# Fitting an antibody Fv to an acidic helix of a DUF1659 protein

An acidic helix with exposed hydrophobic side chains poses a double problem: a binder has to cover the nonpolar surface while compensating any carboxylates it takes out of water. Such a helix, with its flanking loops, forms the site on this target, a DUF1659 domain-containing protein from Enterococcaceae.

Target sequence: MEKIFDSKKSILTFKAVGDDKPRKQTLANLKESATDENILDLGDIFDSLAPKDEPLERLSIVNTHHYDM

Starting Fv: VH: EVQLVQSGAEVKKPGASVKVSCKASGYDFLKGGIHWVRQAPGQGLEWIGGIRPKFGRTKYRQKFQGRVTMTADTSTSTVYMELSSLRSEDTAVYYCARLLVGLPGDKVHRLFDVWGQGTLVTVSS VL: DVQVTQSPSSLSASVGDRVTITCRSSQSIDANPLLTSFSWYLHKPGKAPQLLIYEISNRASGVPDRFSGSGSGTDFTLTISSLQPEDFATYYCMQLVGNPATFGQGTKVEIK

Backbone model:
Amino acid sequence: MEKIFDSKKSILTFKAVGDDKPRKQTLANLKESATDENILDLGDIFDSLAPKDEPLERLSIVNTHHYDM
Amino acid sequence: EVQLVQSGAEVKKPGASVKVSCKASGYDFLKGGIHWVRQAPGQGLEWIGGIRPKFGRTKYRQKFQGRVTMTADTSTSTVYMELSSLRSEDTAVYYCARLLVGLPGDKVHRLFDVWGQGTLVTVSS
Amino acid sequence: DVQVTQSPSSLSASVGDRVTITCRSSQSIDANPLLTSFSWYLHKPGKAPQLLIYEISNRASGVPDRFSGSGSGTDFTLTISSLQPEDFATYYCMQLVGNPATFGQGTKVEIK
């Protein structure tokens, strides 16, 4: 029985401005071979582009797999 | 005006360590990264590694892993590069450079736009 | 690690000549488009390196229009259309993939 890759994505959560919800940006369709270091480098890139008052606060990595039964 | 000012030349013996400073001014120190590139006599430019002062996140070229340490002091807007276990082949001019991230047009691009003046490190017995 | 091979390693040219320098990367810029950037630098002895071309073909501020860049995938070219006395220097291409940067070995352009 083999674990089958479905998808990998990253969710970037930025600091909320005032009373608004935190802004989120999804980096979808990451290759299975994308390393945590690659994804952290993407986080650095998008944080560098973010407004001063809305810095990146969290980077989440989501891996989805399945088993055929 | 964005400037990177490095510490002065160093002469070291094999086996010693050297710590070179790079003081940044004229931009948000936490927004970009500072990278280090060296040129040994008769050689090309060689990337050593980089630090993003926000959270102190570092990345080093494999050949320097274990010998190089980069740190940032946000109170003085200064990055330090320390290279240990020096060898004669570490004799080089060491440059710091700012990694700029920008969006002219529709695309993200990254480049070394501002460089320090260079620091000569001489390793001799 | 990404490998960047630059050619030629040196060349001799006269003022007014057209000069072409090429780089080939082991990793296509299209494989990781958000992570990958490609640029060209000029370096003279005793001076800091200077950005010439960023993102393949864009001239940096103050760079004369005789400098142009082109390329795609793994193959990239810097062209100097009419060489001037101040252009005798060593030229480097550089590819970023994430945070690691890889320079070509350099092309020294010398007076003939």

Numbering runs sequentially along each chain. Binder residues are marked VH or VL, and unmarked residues belong to the target. All structures here are models, and every verdict on binding is predicted from them rather than measured.

At the start, basic residues of VH CDR-H2 face Glu37, Asp41, Asp44 and Asp47, while CDR-H3 lies over Ile45, Ser48 and Leu49. Each candidate is built on and compared with the parent, meaning the best design so far.

## 1. VH Lys54→Phe and VH Val101→Gly

In the parent, VH Lys54 forms a salt bridge with Asp47, and VH Val101 rests against Ser48 and Leu49. Computed binding goes down, and both edits are dropped. The candidate has no reliable modelled placement. Losing either a charge pair or nonpolar cover could be responsible.

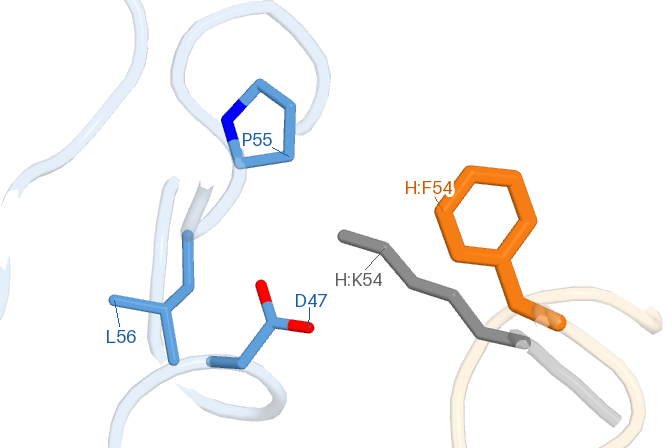
VH Lys54→Phe is overlaid on the parent's pose near Asp47, Pro55 and Leu56, with the old side chain gray, the new one orange and target residues blue. Dashes in these pictures mark polar contacts in a single prediction; the discussion ignores those that don't recur across predictions.

## 2. VL Ala31→Trp

VL Ala31, in CDR-L1, only grazes the target's Lys31. With tryptophan there, computed binding goes up sharply, and this candidate becomes the parent. The new residue lies against Lys31, Ala34 and Asn38 and hydrogen-bonds to Ser33, while VL Asn99 gains a hydrogen bond to Asp44. The broad indole probably covers surface near the start of the helix that a methyl group cannot reach.

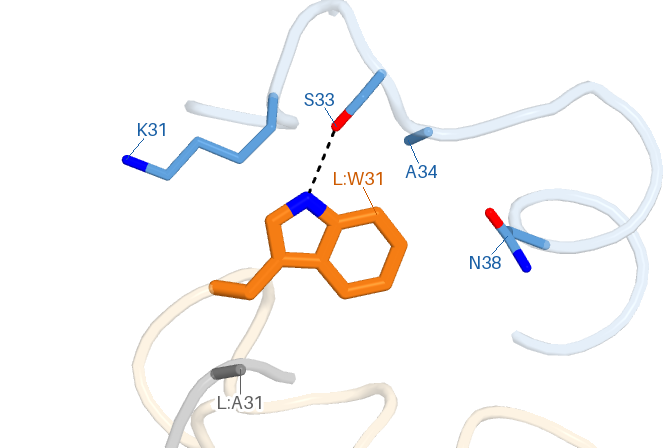
VL Ala31→Trp is shown with the target's Lys31, Ser33, Ala34 and Asn38.

## 3. VH Leu30→Asp and VH Phe55→Tyr

Neither VH Leu30 in CDR-H1 nor VH Phe55 in CDR-H2 touches the target consistently. The pair is predicted to be deleterious and is set aside. VH Tyr55 does meet Asp47 and hydrogen-bond to it, and VH Arg52 and VH Arg57 add contacts, but VL Asn99 loses its bond to Asp44. These mixed changes do not clearly explain the decline.

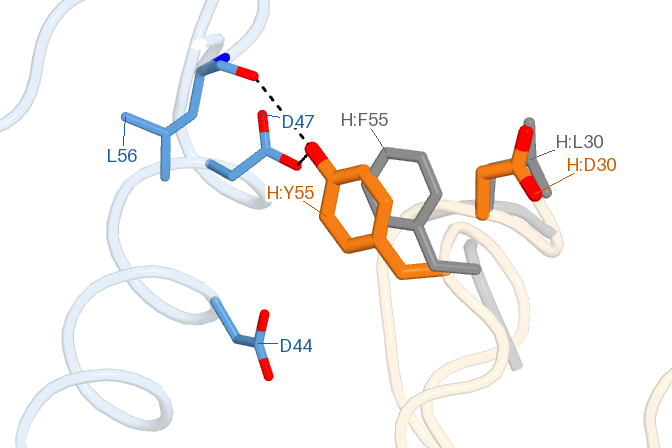
VH Phe55→Tyr and VH Leu30→Asp appear with Asp44, Asp47 and Leu56.

## 4. VH Phe55→Tyr

This edit alone adds a hydroxyl to VH Phe55, which has no steady partner. Computed binding goes down steeply, so the parent stays. The tyrosine merely brushes Asp47 and Leu56, and despite gains elsewhere, the bond from VL Asn99 to Asp44 again disappears. The milder loss in candidate 3 suggests that VH Asp30 offsets some of the cost.

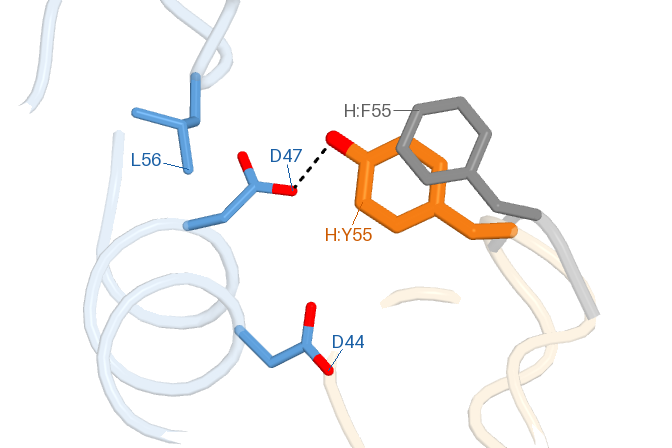
VH Phe55→Tyr is drawn near Asp44, Asp47 and Leu56.

## 5. VL Asn32→Asp and VL Asn99→Tyr

VL Asn32 lightly touches the target's Leu30, while VL Asn99, in CDR-L3, hydrogen-bonds to Asp41 and Asp44. Together the edits are predicted to be strongly deleterious, and neither is kept. No dependable pose emerges. Tyrosine may be too large for the asparagine's polar niche, or the added negative charge may be unwelcome near an acidic site.

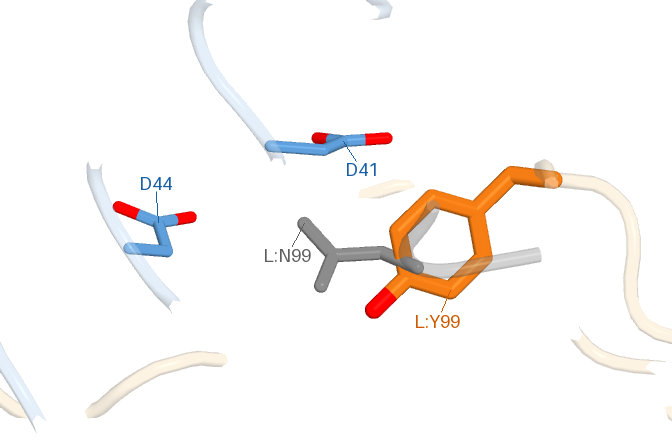
VL Asn99→Tyr is superimposed on the parent's pose beside Asp41 and Asp44.

## 6. VL Phe38→Leu

VL Phe38, in CDR-L1, makes no lasting contact with the target. Computed binding goes down a long way with leucine, and the edit is discarded. The complex cannot be modelled with confidence, so contacts offer no explanation. The ring may support the binding loops from within the Fv.

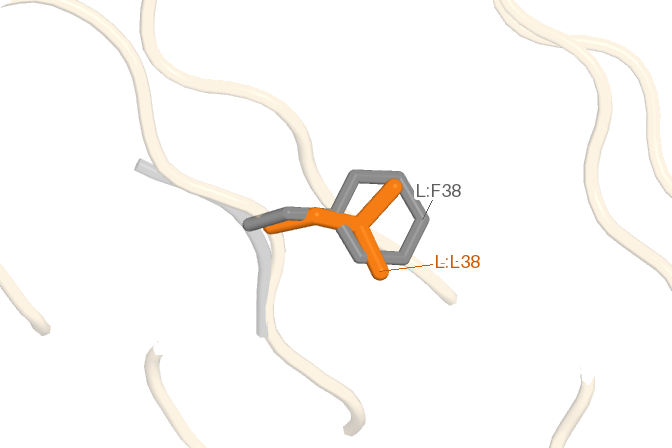
VL Phe38→Leu is laid onto the parent's pose, with no target residue close enough to draw.

## 7. VH Leu30→Asp and VH Leu100→Phe

These leucines, in CDR-H1 and CDR-H3, both lack steady target contacts. The combination is predicted to be beneficial and joins VL Trp31 in the parent. Neither new side chain engages the target steadily, but VH Asp28 gains a salt bridge to Lys52, and VH Arg52 bonds to the backbone of Asp44. A small adjustment of the loops seems likely, though neither edit can be credited alone.

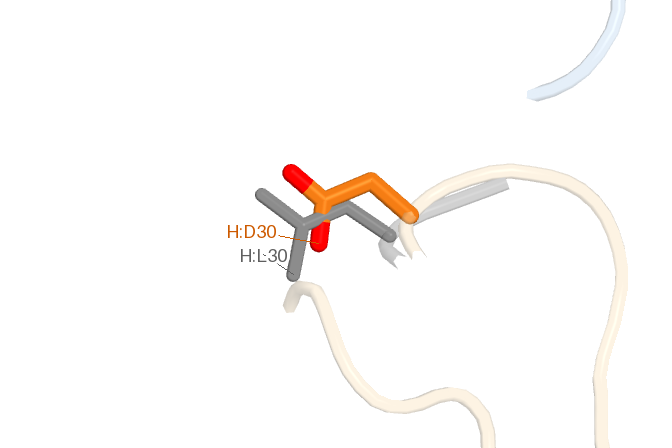
VH Leu30→Asp is shown with no target residue in drawing range.

## 8. VH Arg52→His and VH Arg110→Asp

VH Arg52 forms salt bridges with Asp44 and Asp47 and a hydrogen bond with Ser48; VH Arg110, in CDR-H3, leans on Ile45. Computed binding goes down heavily, and both arginines stay. The pose is uncertain. Removing two positive charges and adding a negative one probably suits the acidic helix poorly.

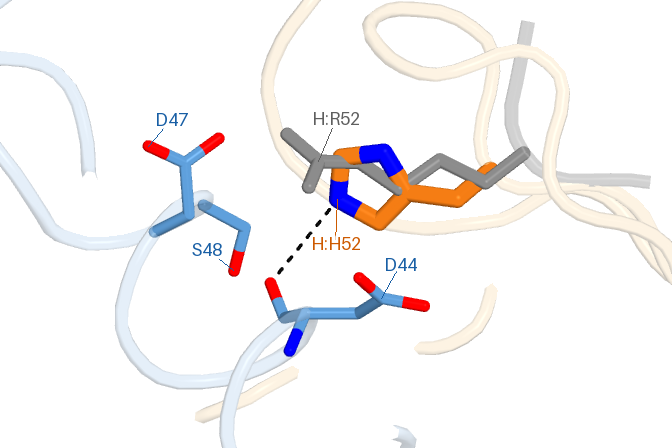
VH Arg52→His appears alongside Asp44, Asp47 and Ser48.

## 9. VH Lys31→Val and VH Arg57→Lys

VH Lys31 hydrogen-bonds to the backbone of Ser48 and Ala50, and VH Arg57 pairs with Glu37, Asp41 and Asp44 while touching Leu40. The edits are predicted to be highly deleterious and are left behind. Modelling yields no trustworthy arrangement. Valine has no side-chain donor, and lysine keeps arginine's charge without its broad, multi-donor head, so either edit could be costly.

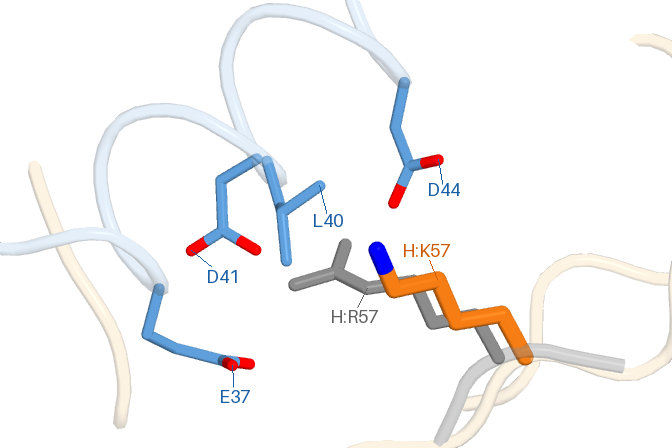
VH Arg57→Lys is placed on the parent's pose among Glu37, Leu40, Asp41 and Asp44.

## 10. VH Phe55→Tyr and VL Trp31→Ala

In the current parent, VH Phe55 touches Asp47, and VL Trp31 contacts the target's Lys31, Ser33 and Ala34. Computed binding goes down, leaving the parent in place. VH Tyr55 hydrogen-bonds to Asp47, but VL Ala31 scarcely reaches Lys31, and VL Asn99 lets go of Asp44. Given candidate 2, losing the indole is a plausible cause, although the tyrosine may contribute.

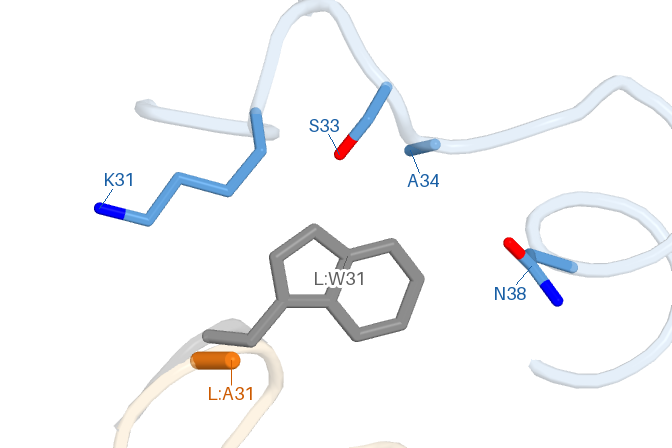
VL Trp31→Ala is seen with the target's Lys31, Ser33, Ala34 and Asn38.

## 11. VL Asn99→Arg

The edit puts a positive charge where VL Asn99 hydrogen-bonds to Asp41 and Asp44. It is predicted to be neutral and is not carried forward. VL Arg99 forms salt bridges with Glu37 and Asp41, and Glu37 also gains VH Lys59 as a partner while losing VH Arg57. The extra charge seems to redistribute pairings among acids that are already served.

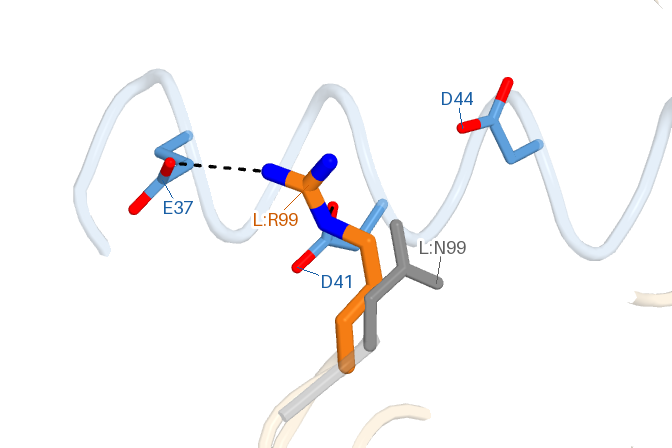
VL Asn99→Arg is shown with Glu37, Asp41 and Asp44.

## 12. VL Phe38→Leu

The edit from candidate 6 recurs in the newer parent, where VL Phe38 still has no regular target contact. Computed binding goes down, and phenylalanine is retained. Leucine makes no steady contact either, but the bond between VL Asn99 and Asp44 is lost, consistent with an indirect structural role for the ring.

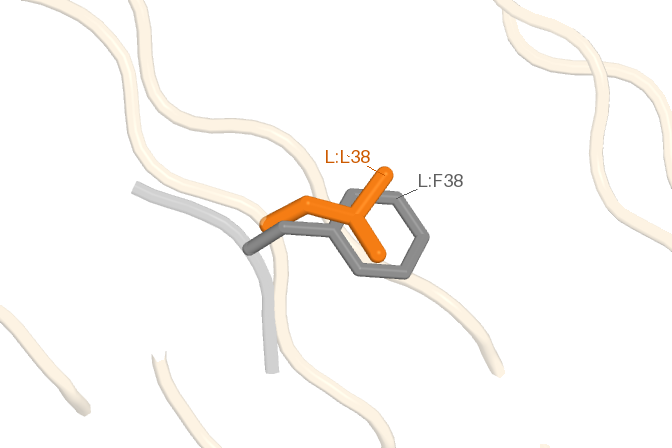
VL Phe38→Leu is pictured with no target residue near enough to include.

## 13. VH Lys59→His and VL Trp31→Lys

VH Lys59 only skims Glu37 in this parent, whereas VL Trp31 covers the target's Lys31 and Ala34 and bonds to Ser33. This pair is predicted to be severely deleterious and is rejected. No convincing pose is found. VL Lys31 would give up the aromatic surface and bring like charge near the target's Lys31, though the histidine's share is unknown.

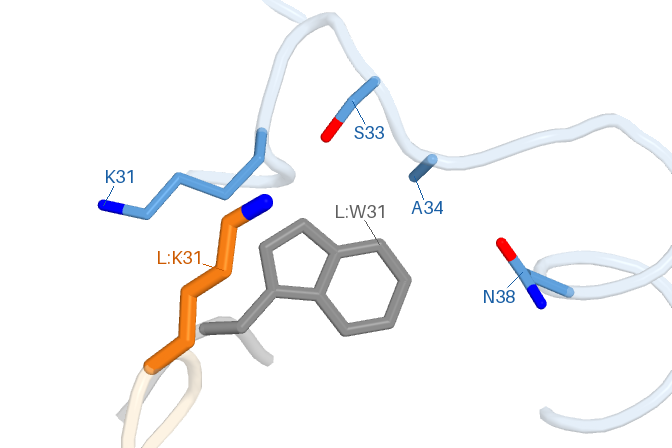
VL Trp31→Lys is overlaid on the parent's pose by the target's Lys31, Ser33, Ala34 and Asn38.

## 14. VH Arg52→Gly and VL Leu35→Gly

VH Arg52 engages Asp44, Asp47 and Ser48, and VL Leu35 sits against Asn38 and Leu42. With both side chains removed, computed binding goes down sharply, and the parent stands. The placement is unresolved. Lost salt bridges, lost nonpolar contact and looser loops could all contribute.

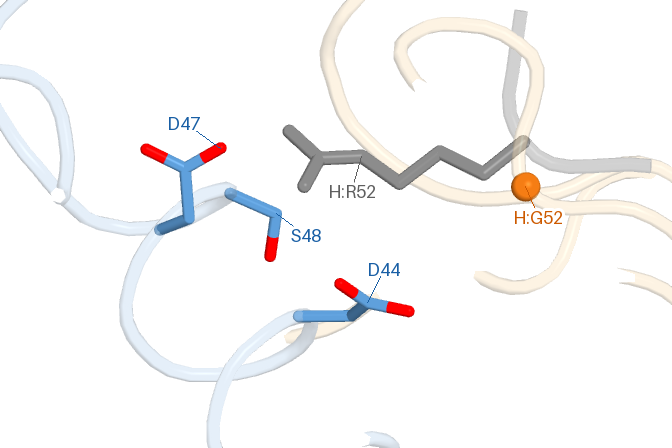
VH Arg52→Gly is drawn with Asp44, Asp47 and Ser48.

## 15. VH Arg52→Ser and VH Arg110→Met

The parent uses VH Arg52 to bridge Asp44 and Asp47, and VH Arg110 to cover Ile45. Their replacement is predicted to be strongly deleterious and is not adopted. The model settles on no reliable pose. Methionine could in principle cover Ile45, but serine is short and uncharged, making the lost bridges a likely factor.

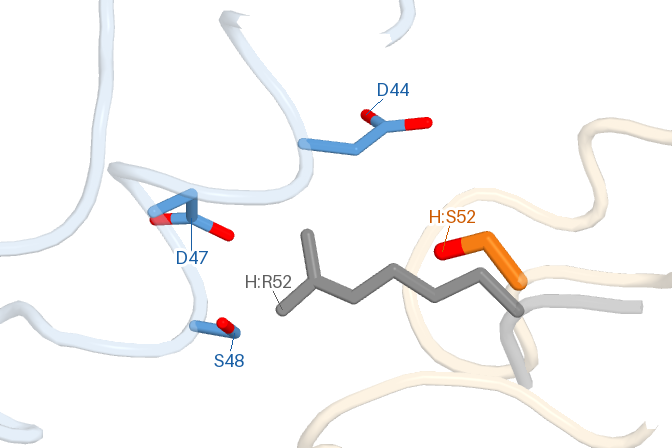
VH Arg52→Ser is displayed near Asp44, Asp47 and Ser48.

## 16. VH Arg110→Lys and VL Asn99→Arg

VH Arg110 contacts Ile45, and VL Asn99 bonds to Asp41 and Asp44. Computed binding goes down by a wide margin, so neither edit is kept. VH Lys110 still touches Ile45, and VL Arg99 pairs with Glu37 and Asp41 as VH Arg57 loses its bridge to Glu37. Because the VL edit alone is predicted to be neutral, suspicion falls on VH Lys110, at least in this combination. The contacts do not show why.

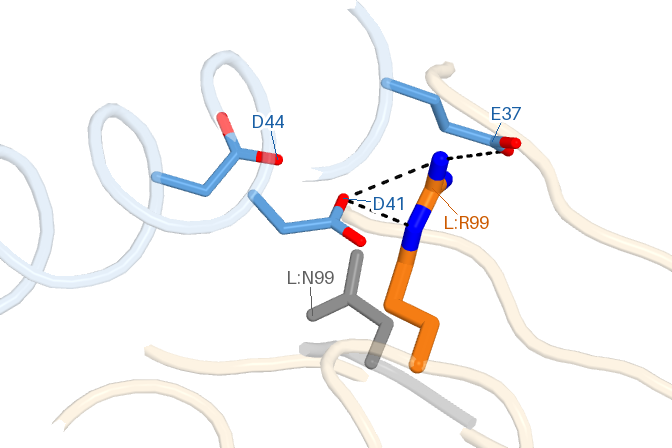
VL Asn99→Arg appears beside Glu37, Asp41 and Asp44.

## 17. VH Phe55→Tyr and VL Pro100→Lys

VH Phe55 lies against Asp47, and VL Pro100, in CDR-L3, has only a glancing contact with Asp41. Computed binding goes up, and both edits are kept. VH Tyr55 hydrogen-bonds to Asp47; VL Lys100 finds no steady partner, but VH Lys59 gains salt bridges to Glu37 and Asp41. Replacing proline may alter the loop or strengthen the overall attraction to the acids. That edit is never tested alone, however, and every earlier candidate with VH Tyr55 falls below its parent, so the gain belongs to the pair.

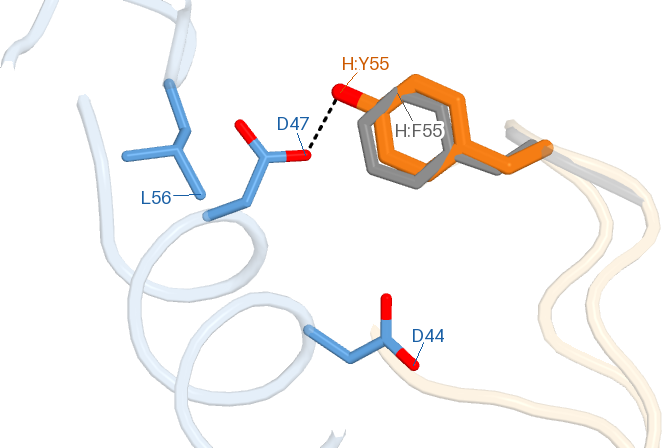
VH Phe55→Tyr is shown with Asp44, Asp47 and Leu56.

## The resulting design

Candidate 17 is the best overall, with computed binding far above the start and a confidently modelled interface. It carries VH Leu30→Asp, VH Phe55→Tyr, VH Leu100→Phe, VL Ala31→Trp and VL Pro100→Lys.

Final Fv: VH: EVQLVQSGAEVKKPGASVKVSCKASGYDFDKGGIHWVRQAPGQGLEWIGGIRPKYGRTKYRQKFQGRVTMTADTSTSTVYMELSSLRSEDTAVYYCARLFVGLPGDKVHRLFDVWGQGTLVTVSS VL: DVQVTQSPSSLSASVGDRVTITCRSSQSIDWNPLLTSFSWYLHKPGKAPQLLIYEISNRASGVPDRFSGSGSGTDFTLTISSLQPEDFATYYCMQLVGNKATFGQGTKVEIK

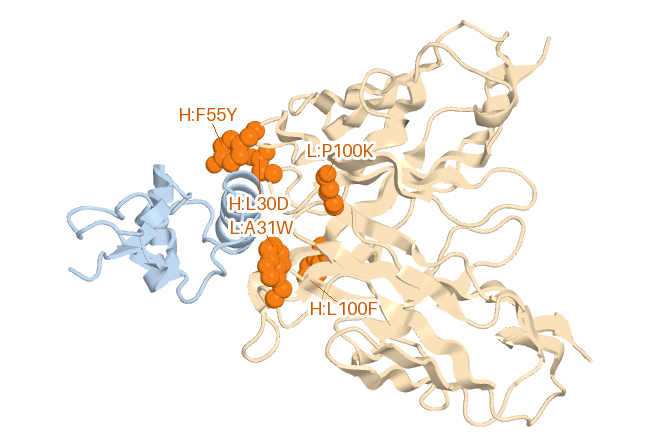
The whole final complex shows the target in pale blue and the binder in pale orange, with side chains that differ from the start as orange spheres.

## What this target wants from a binder

The predictions favor a basic CDR-H2 along the helix's acids: arginine at VH 52 for Asp44 and Asp47, arginine at VH 57 for Glu37, Asp41 and Asp44, and lysines at VH 54 and VH 59 on either side. Asparagine at VL 99 supplies compact hydrogen bonding to Asp41 and Asp44, and arginine there brings no predicted gain. At the far end of the helix, VH Lys31 bonds to the Ala50 backbone and VH Asp28 pairs with Lys52.

For the nonpolar surface, the models place VH Val101, VH Leu103, VH Val108 and VH Arg110 over Ile45, Phe46 and Leu49, with VL Leu35 on Leu42. Tryptophan at VL 31, against the target's Lys31 and Ala34, is the only predicted gain traced to a single edit. The other gains come in pairs, and tyrosine at VH 55 is favored only in the design that also has VL Lys100.

The predictions argue against stripping the basic residues, cutting hydrophobic contacts back to glycine, or assuming that lysine can stand in for arginine, although that evidence comes from paired edits. They also favor keeping phenylalanine at VL 38, which appears to matter even without a steady contact to the target.